Q: The target is a glycosyltransferase from Escherichia coli, possibly a single domain of it: MNKITAIIVTFNPDLTIFGEILERIASQVDSVLLVDNASDNAALLSKTIMLRENVSPVFLDDNIGLAAAQNLAISKIIDKTNFIILFDQDSLIQDNLIKSLLDDAKKYTKKRRIAGSNWPIFLRPQHYVYLPCYYLLRPIY
The starting design is a 77-residue minibinder: MTIRYRGPSDLPQPARDDIDLLLDIPHPPLEPGEERPILAIDRDAPPGVTYFIVIRPRRLPDGSLEIDVEVEAERNN

Structure prediction before any mutation:
Amino acid sequence: MNKITAIIVTFNPDLTIFGEILERIASQVDSVLLVDNASDNAALLSKTIMLRENVSPVFLDDNIGLAAAQNLAISKIIDKTNFIILFDQDSLIQDNLIKSLLDDAKKYTKKRRIAGSNWPIFLRPQHYVYLPCYYLLRPIY
Amino acid sequence: MTIRYRGPSDLPQPARDDIDLLLDIPHPPLEPGEERPILAIDRDAPPGVTYFIVIRPRRLPDGSLEIDVEVEAERNN
């Protein structure tokens, strides 16, 4: 069983586009752990994420920074998932991205014989996942 | 904690960030001689190149933690 967990850290995300960003991620993974770094718009953000059953929010009282928020999220699920994918709050991903990353991970672990580990594989899409035509076709915020 | 690095001497920022993150996460207790490799994959960072990062935490007999970091870059198809 290959459970895939996405982690998204939010701070004042642009809610005019975040719903689509979240939908694209949430539809390709088993669960999303969203850590909100004390956004000013947290109440409205909470309504946005209620639309997806596989999104689990954590709303922090203070902004603790990106790395600390990521570590907090990882600590909650590292024993409960096979893959961790770290996403920025503003990356609109393509439909095949996560499958492609998983294929890379499987090829590499087989090639290098990474044995004896039940810890998750960390995936970080660091390429441009937003297409200019998507952005230009969206209404102004 | 002792960190041993094998890989390219000049790393792109996403790979540096991943190494920092993986060194800071809470690792479960390890028995002497036990290791639990962790893989991170940075696709298209830079464009056309994928970085594979393997962290191998290991418990030494004196109870201290030693971490091997191995990095490999591959050109995408």
């Amino acid at each position: 069983m290959n459970k895939i967990t996405a982690i998204i850290v939010t701070f004042n995300p642009d809610l005019t586009i975040f719903g689509e960003i979240l939908e694209r991620i949430a539809s390709q993974v088993d669960s999303v752990l969203l850590v909100d770094n004390a956004s000013d718009n947290a109440a409205l953000l909470s309504k946005t994420i209620m639309l997806r059953e596989n999104v689990s929010p954590v709303f922090l009282d203070d902004n603790i920074g990106l790395a600390a928020a990521q570590n907090l999220a990882i600590s909650k699920i590292i024993d409960k998932t096979n893959f961790i994918i770290l996403f920025d709050q503003d990356s609109l991903i393509q439909d095949n991205l996560i499958k492609s990353l998983l294929d890379d991970a499987k090829k590499y672990t087989k090639k290098r014989r990474i044995a004896g580990s039940n810890w998750p594989i960390f995936l970080r899409p660091q390429h441009y996942v937003y297409l200019p035509c998507y952005y230009l076709l969206r209404p102004i915020y | 904690m002792t960190i041993r690095y094998r890989g390219p001497s000049d790393l792109p920022q996403p790979a540096r960030d991943d190494i920092d993150l993986l060194l800071d996460i809470p690792h479960p207790p390890l028995e002497p001689g036990e290791e639990r490799p962790i893989l991170a994959i940075d696709r298209d960072a830079p464009p056309g190149v994928t970085y594979f990062i393997v962290i191998r935490p290991r418990r030494l007999p004196d109870g201290s933690l030693e971490i091997d970091v191995e990095v490999e870059a591959e050109r995408n198809n």
Where do they meet?

A: The binder's second strand pairs with the target strand running from Ile121 to Pro125. Its first helix and the following loop cover target Ile74, Trp119 and Phe122, while its later strands face target Tyr108, Lys111 and Arg112. All structures and effects on binding here are computed, not measured.

Q: With that design as the baseline, is predicted binding tighter or looser after the binder mutations H27L, A40G and A45P?

A: Neither, really. Leu27 rests on target Trp119 as histidine did, and position 40 only grazes target Phe122 either way. Loop residue Pro45 brushes target Gln126 and Tyr128, where alanine packed against Gln126. The baseline stays.

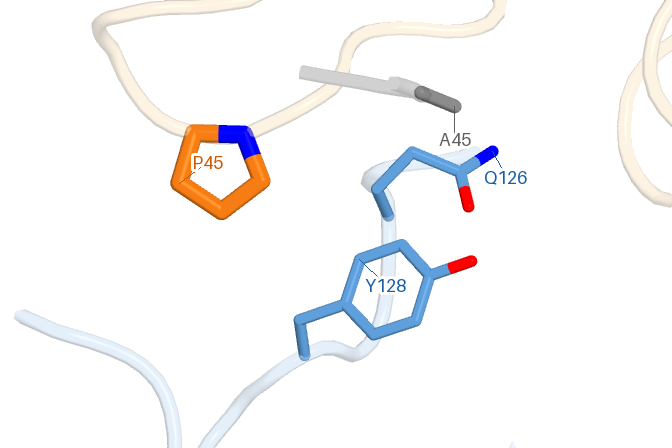
A45P near target Gln126 and Tyr128, with the old binder laid onto the new pose; old side chains are gray, new ones orange and target residues blue. Dashes in these pictures mark polar contacts in a single prediction; the text goes by what most predictions agree on, which may be fewer bonds.

Q: If the binder carried L21Q, P37E and R43I, would its predicted binding get stronger?

A: No, it would stay about the same. Gln21 trades packing on target Ile74 for hydrogen bonds to Gln70, Asn71 and Arg124. Glu37 loses the backbone bond to target Ser117. Ile43 gives up the salt bridge to target Asp104 but gains backbone bonds to Arg124 and Gln126. Gains and losses may cancel.

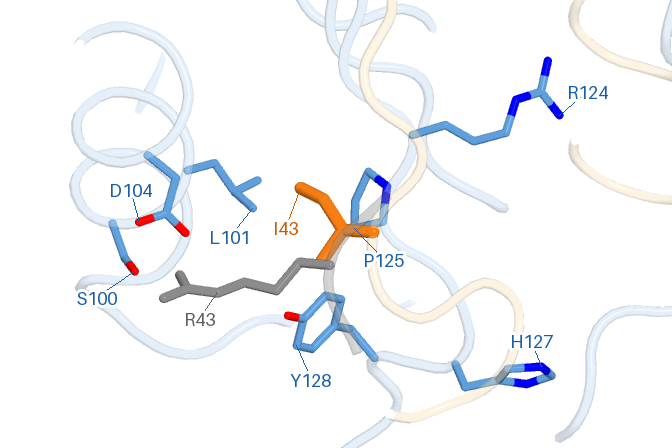
R43I with target Ser100, Leu101, Asp104 and Arg124.

Q: Where does the mutant with I41W, D42G and R43S land relative to the baseline?

A: Below it, with no reliable pose predicted. In the baseline, binder Ile41 fits against target Asp104, Ala105 and Leu123 and bonds to the target strand. Tryptophan may be too large there, though glycine could also loosen the binder's strand, and Ser43 cannot form arginine's salt bridge.

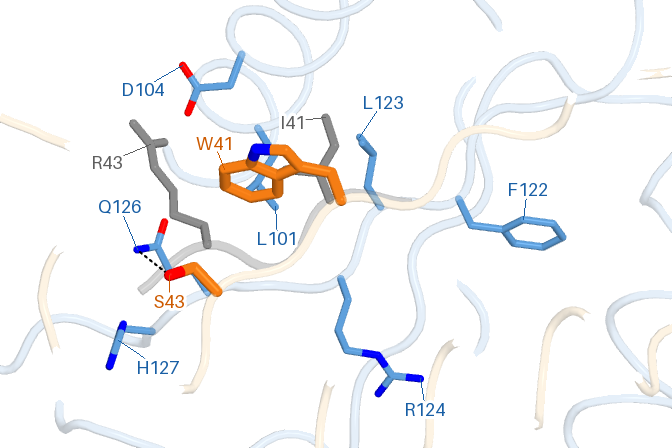
I41W and R43S with target Leu101, Asp104 and Leu123.

Q: Is predicted binding worse or better with I25K, P26Y and F52Y?

A: Worse, and the binder cannot be placed with confidence. Its loop residues Ile25 and Pro26 had covered target Ile74, Phe122 and Ser75, and Phe52 lay against target Tyr108. A charged lysine on that greasy patch is a plausible cause, but an untested one.

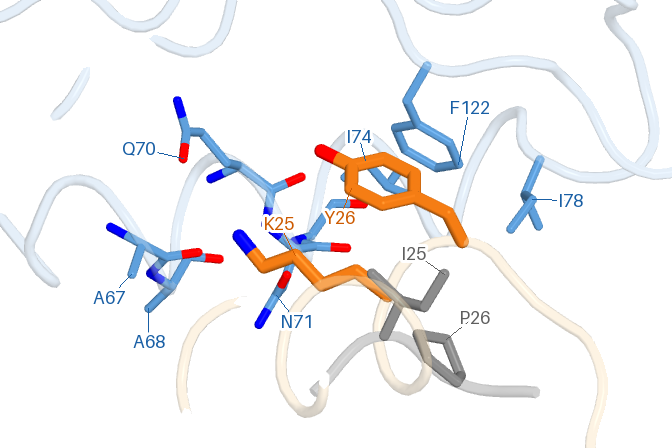
I25K and P26Y, laid onto the earlier pose, near target Asn71, Ile74 and Phe122.

Q: True or false: the mutant with L21F, I38A and E74Q is predicted to bind less tightly than the baseline.

A: False; binding is roughly equal. On the helix, Phe21 keeps target Ile74 and adds Leu86, Phe122 and Arg124. That may offset Ala38 losing target Phe122 and binder Gln74 losing the salt bridge to target Lys111.

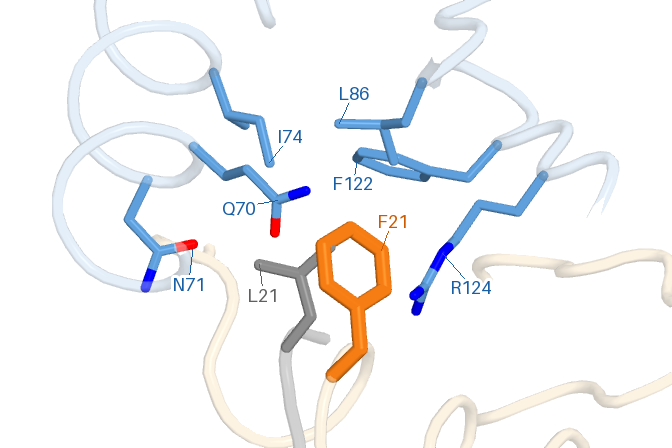
L21F with target Ile74, Leu86, Phe122 and Arg124.

Q: Tighter or looser in the model after P28L, P37G and F52L?

A: Neither. Leu28 still touches target Trp119. Gly37 loses packing but retains the backbone bond to target Ser117, and Leu52 keeps target Tyr108 while adding Arg112. These positions seem to have some latitude.

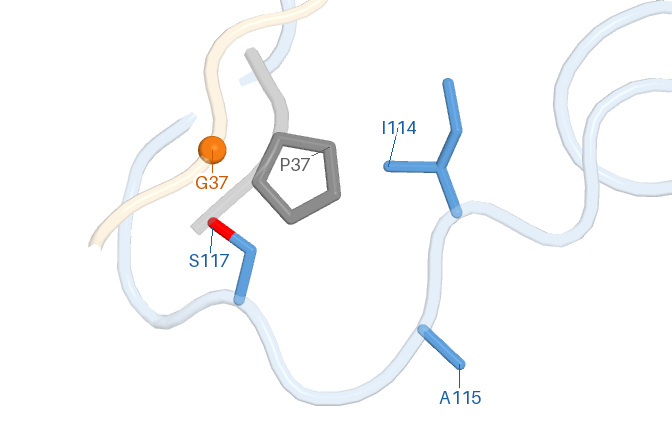
P37G with target Ile114, Ala115 and Ser117.

Q: Would P14Y, P28L and I38V strengthen predicted binding?

A: No, they would weaken it, leaving no dependable pose. Binder Pro14 hardly met the target, while Pro28 and Ile38 lay on target Trp119. Leu28 and the smaller Ala38 were each tolerated in other mutants, so suspicion falls on Tyr14 in the helix, but the contacts don't explain the result.

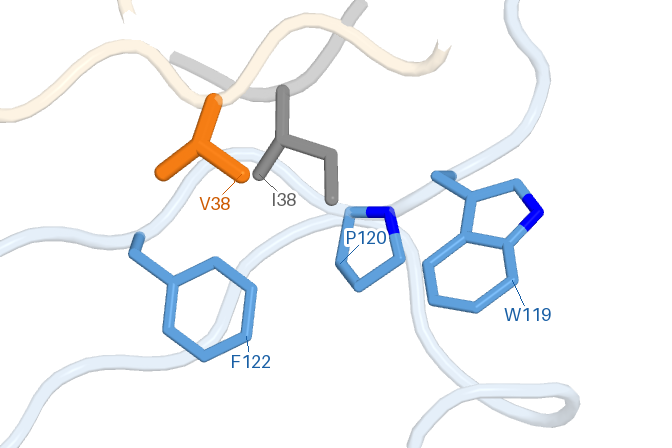
I38V, laid onto the earlier pose, with target Trp119, Pro120 and Phe122.

Q: Where do E35K, D44Q and E72R put the binder relative to the baseline?

A: Below it in the prediction, with its placement uncertain. Binder positions 35 and 44 had little or no target contact, but Glu72 formed salt bridges with target Lys111 and Arg112. Arginine there would face like charges, so repulsion is a reasonable guess.

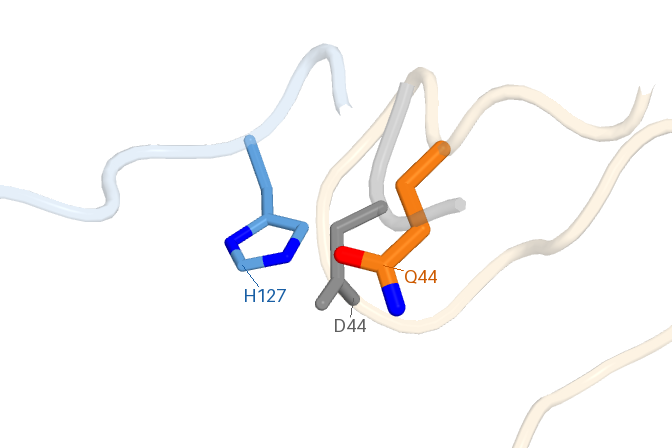
D44Q, laid onto the earlier pose, near target His127.

Q: Is modelled binding worse or better with D18F, L39M and V54N?

A: Far better, and this mutant becomes the baseline. Phe18 gives up aspartate's salt bridge with target Arg124 but packs against Leu86, Phe122 and Arg124. Met39 keeps leucine's contacts and also reaches target Thr109 and Ile114. Asn54 only skims target Tyr108, which valine had packed against, and binder Leu21 shifts from target Ile74 to Ala67 and Gln70. Fuller nonpolar packing on both sides of the paired strands probably helps, though no mutation is isolated.

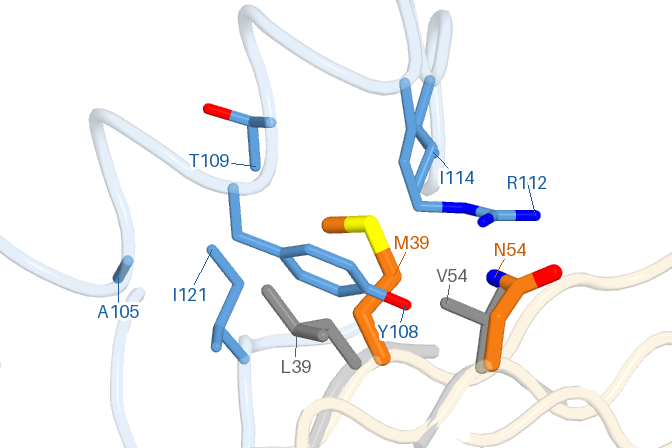
L39M and V54N with target Tyr108, Thr109, Ile114 and Ile121.

Q: True or false: F18M, M39L and N54G lower the predicted affinity.

A: True, by a large margin. Met18 touches only target Arg124, losing Leu86 and Phe122. Leu39 no longer reaches target Thr109, and Gly54 makes no lasting contact. This fits a benefit from the ring at 18 and the reach at 39, although glycine may also destabilize the binder's third strand.

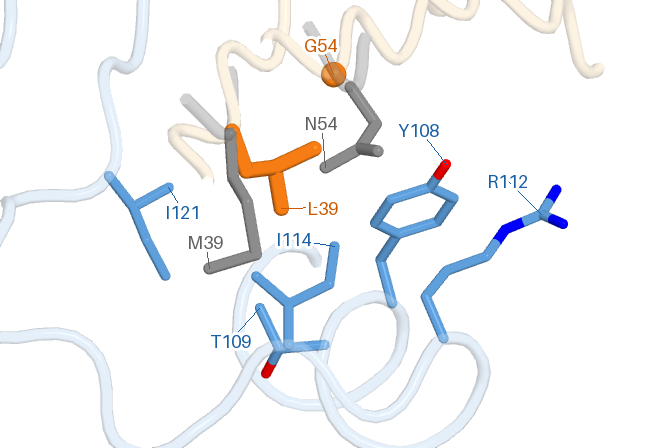
M39L and N54G with target Tyr108, Thr109, Ile114 and Ile121.

Q: Is binding expected to be tighter or looser after R43K, D44S and A45P?

A: Tighter, so this is the new baseline. Lys43 loses arginine's contacts with target Ser100 but keeps Leu101, the Asp104 salt bridge and the backbone bonds. Ser44, like aspartate, scarcely meets the target. Pro45 adds packing on target Tyr128 and may stiffen the loop, though it came with no gain in an earlier mutant, so the credit stays with the set.

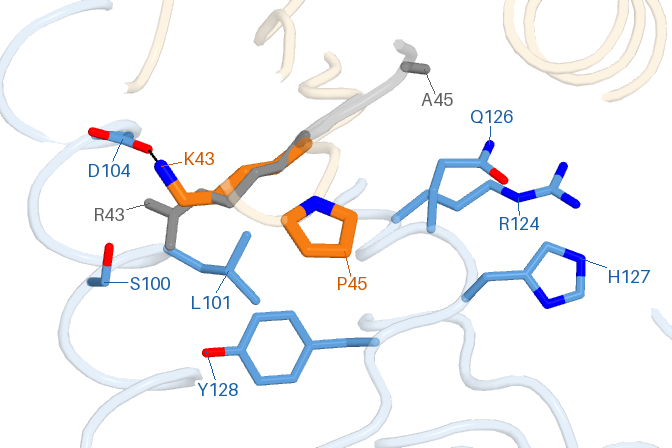
R43K and A45P with target Leu101, Asp104, Gln126 and Tyr128.

Q: If the binder carried I25L, M39F and I53V, would its computed binding get stronger?

A: No, it would weaken. Leu25 keeps isoleucine's contacts, and position 53 remains marginal. Phe39 holds target Tyr108 and the backbone bond to Phe122, but loses Thr109, Ile114 and Ile121, while binder Pro37 lets go of target Ser117. A rigid ring seems to fit this recess less well than flexible methionine.

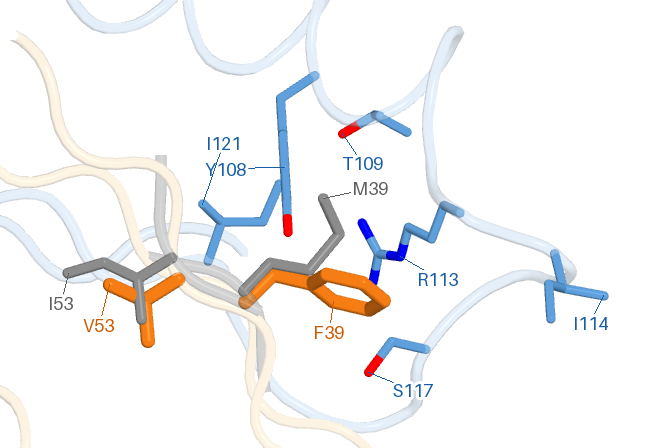
M39F and I53V with target Tyr108, Thr109, Ile114 and Ile121.

Q: Where does the mutant with I38P, M39S and I53V land against the baseline?

A: Far below it, and the prediction gives no trustworthy pose. Binder Ile38 had covered target Trp119 and Phe122. Proline could distort the strand there, and serine is probably too small and polar to replace Met39's packing.

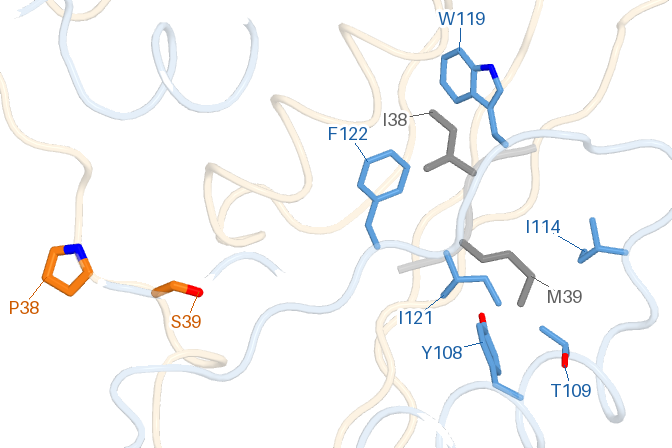
M39S and I38P, laid onto the earlier pose, with target Tyr108, Ile114, Trp119 and Phe122.

Q: Is predicted binding worse or better with F18N, D42N and E72P?

A: Far worse, with no convincing placement. Asn18 removes the ring that lay on target Leu86 and Phe122, and Asn42 alters a hydrogen-bond partner of target Gln126. Pro72 removes the charge facing target Lys111 and Arg112 and may disrupt the binder's fourth strand. Any of these could contribute.

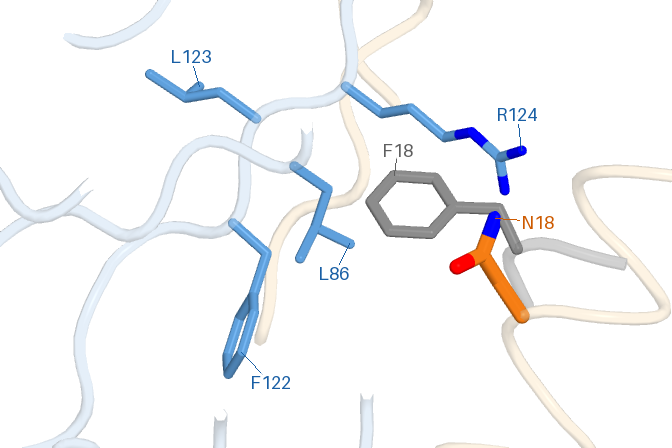
F18N, laid onto the earlier pose, with target Leu86, Phe122 and Arg124.

Q: True or false: with L21A, L22M and I38L, the binder is expected to bind less tightly than the baseline.

A: True, much less tightly. Ala21 loses target Ala67 and Gln70, and Leu38 loses target Trp119. Met22 still meets target Phe122, but binder Phe18 no longer does. Since the larger glutamine and phenylalanine were tolerated at 21 earlier, alanine may leave the helix poorly supported, though the other mutations could matter too.

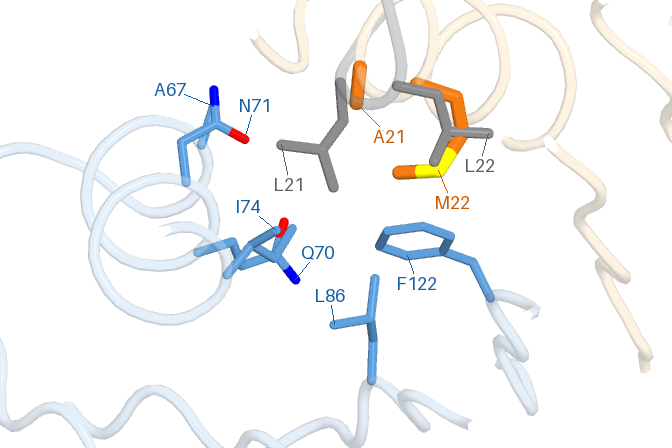
L21A and L22M with target Ala67, Gln70, Ile74 and Phe122.

Q: Tighter or looser, as predicted, after D24S, H27I and M39P?

A: Looser. Ser24 gains a hydrogen bond to target Asn71, but Ile27 only grazes target Trp119. Pro39 keeps the backbone bond to target Phe122 yet loses Tyr108. Further along, binder Asp42 and Lys43 lose their hydrogen bonds to target Gln126, suggesting a disturbed strand.

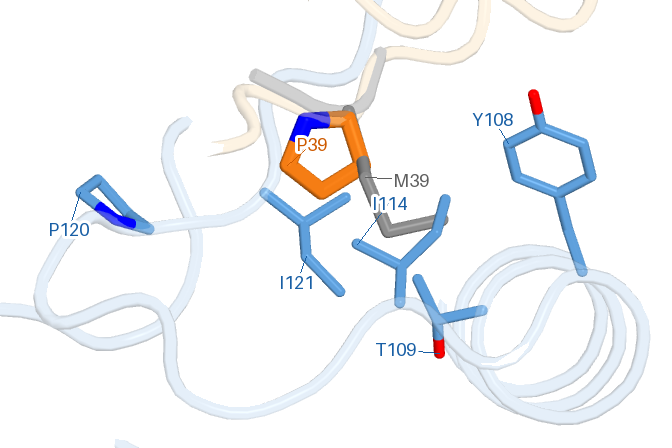
M39P with target Tyr108, Thr109, Ile114 and Ile121.

Q: Which design comes out best overall?

A: The one carrying D18F, L39M, V54N, R43K, D44S and A45P. It has a confidently modelled interface and is predicted to bind far better than the start: MTIRYRGPSDLPQPARDFIDLLLDIPHPPLEPGEERPIMAIDKSPPPGVTYFINIRPRRLPDGSLEIDVEVEAERNN

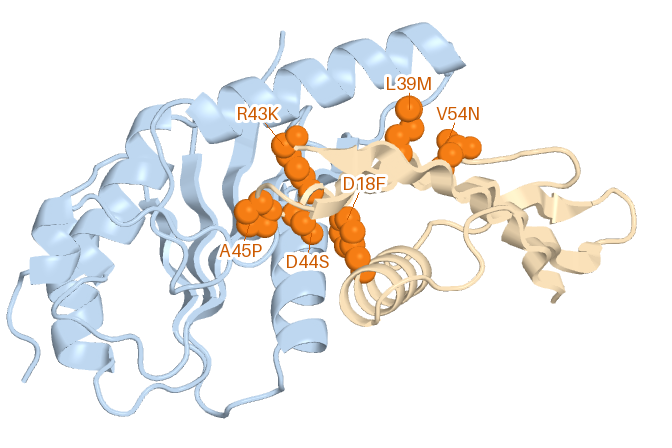
The whole final complex, with the target pale blue, the binder pale orange and side chains that differ from the start as orange spheres.

Q: What does this target want from a binder?

A: The predictions favor a strand whose backbone pairs with target Phe122, Arg124 and Gln126 through binder positions 39, 41 and 43, with nonpolar packing on both sides. On one side, they favor an aromatic ring at 18 against target Leu86 and Phe122, a side chain larger than alanine at 21, and aliphatic residues at 22, 25 and 38 over target Ile74, Trp119 and Phe122. On the other, they favor flexible methionine at 39 among target Tyr108, Thr109, Ile114 and Ile121, with isoleucine at 41.

At the edges, the favored design has Lys43 by target Asp104, Pro45 against target Gln126 and Tyr128, and glutamates at 70, 72 and 74 facing target Lys107, Lys111 and Arg112.

The predictions lean against proline at 38, 39 or 72, serine or phenylalanine at 39, tryptophan at 41, positive charge at 25 or 72, and giving up the ring at 18. Because every mutant combines several mutations, these single-position preferences remain inferences.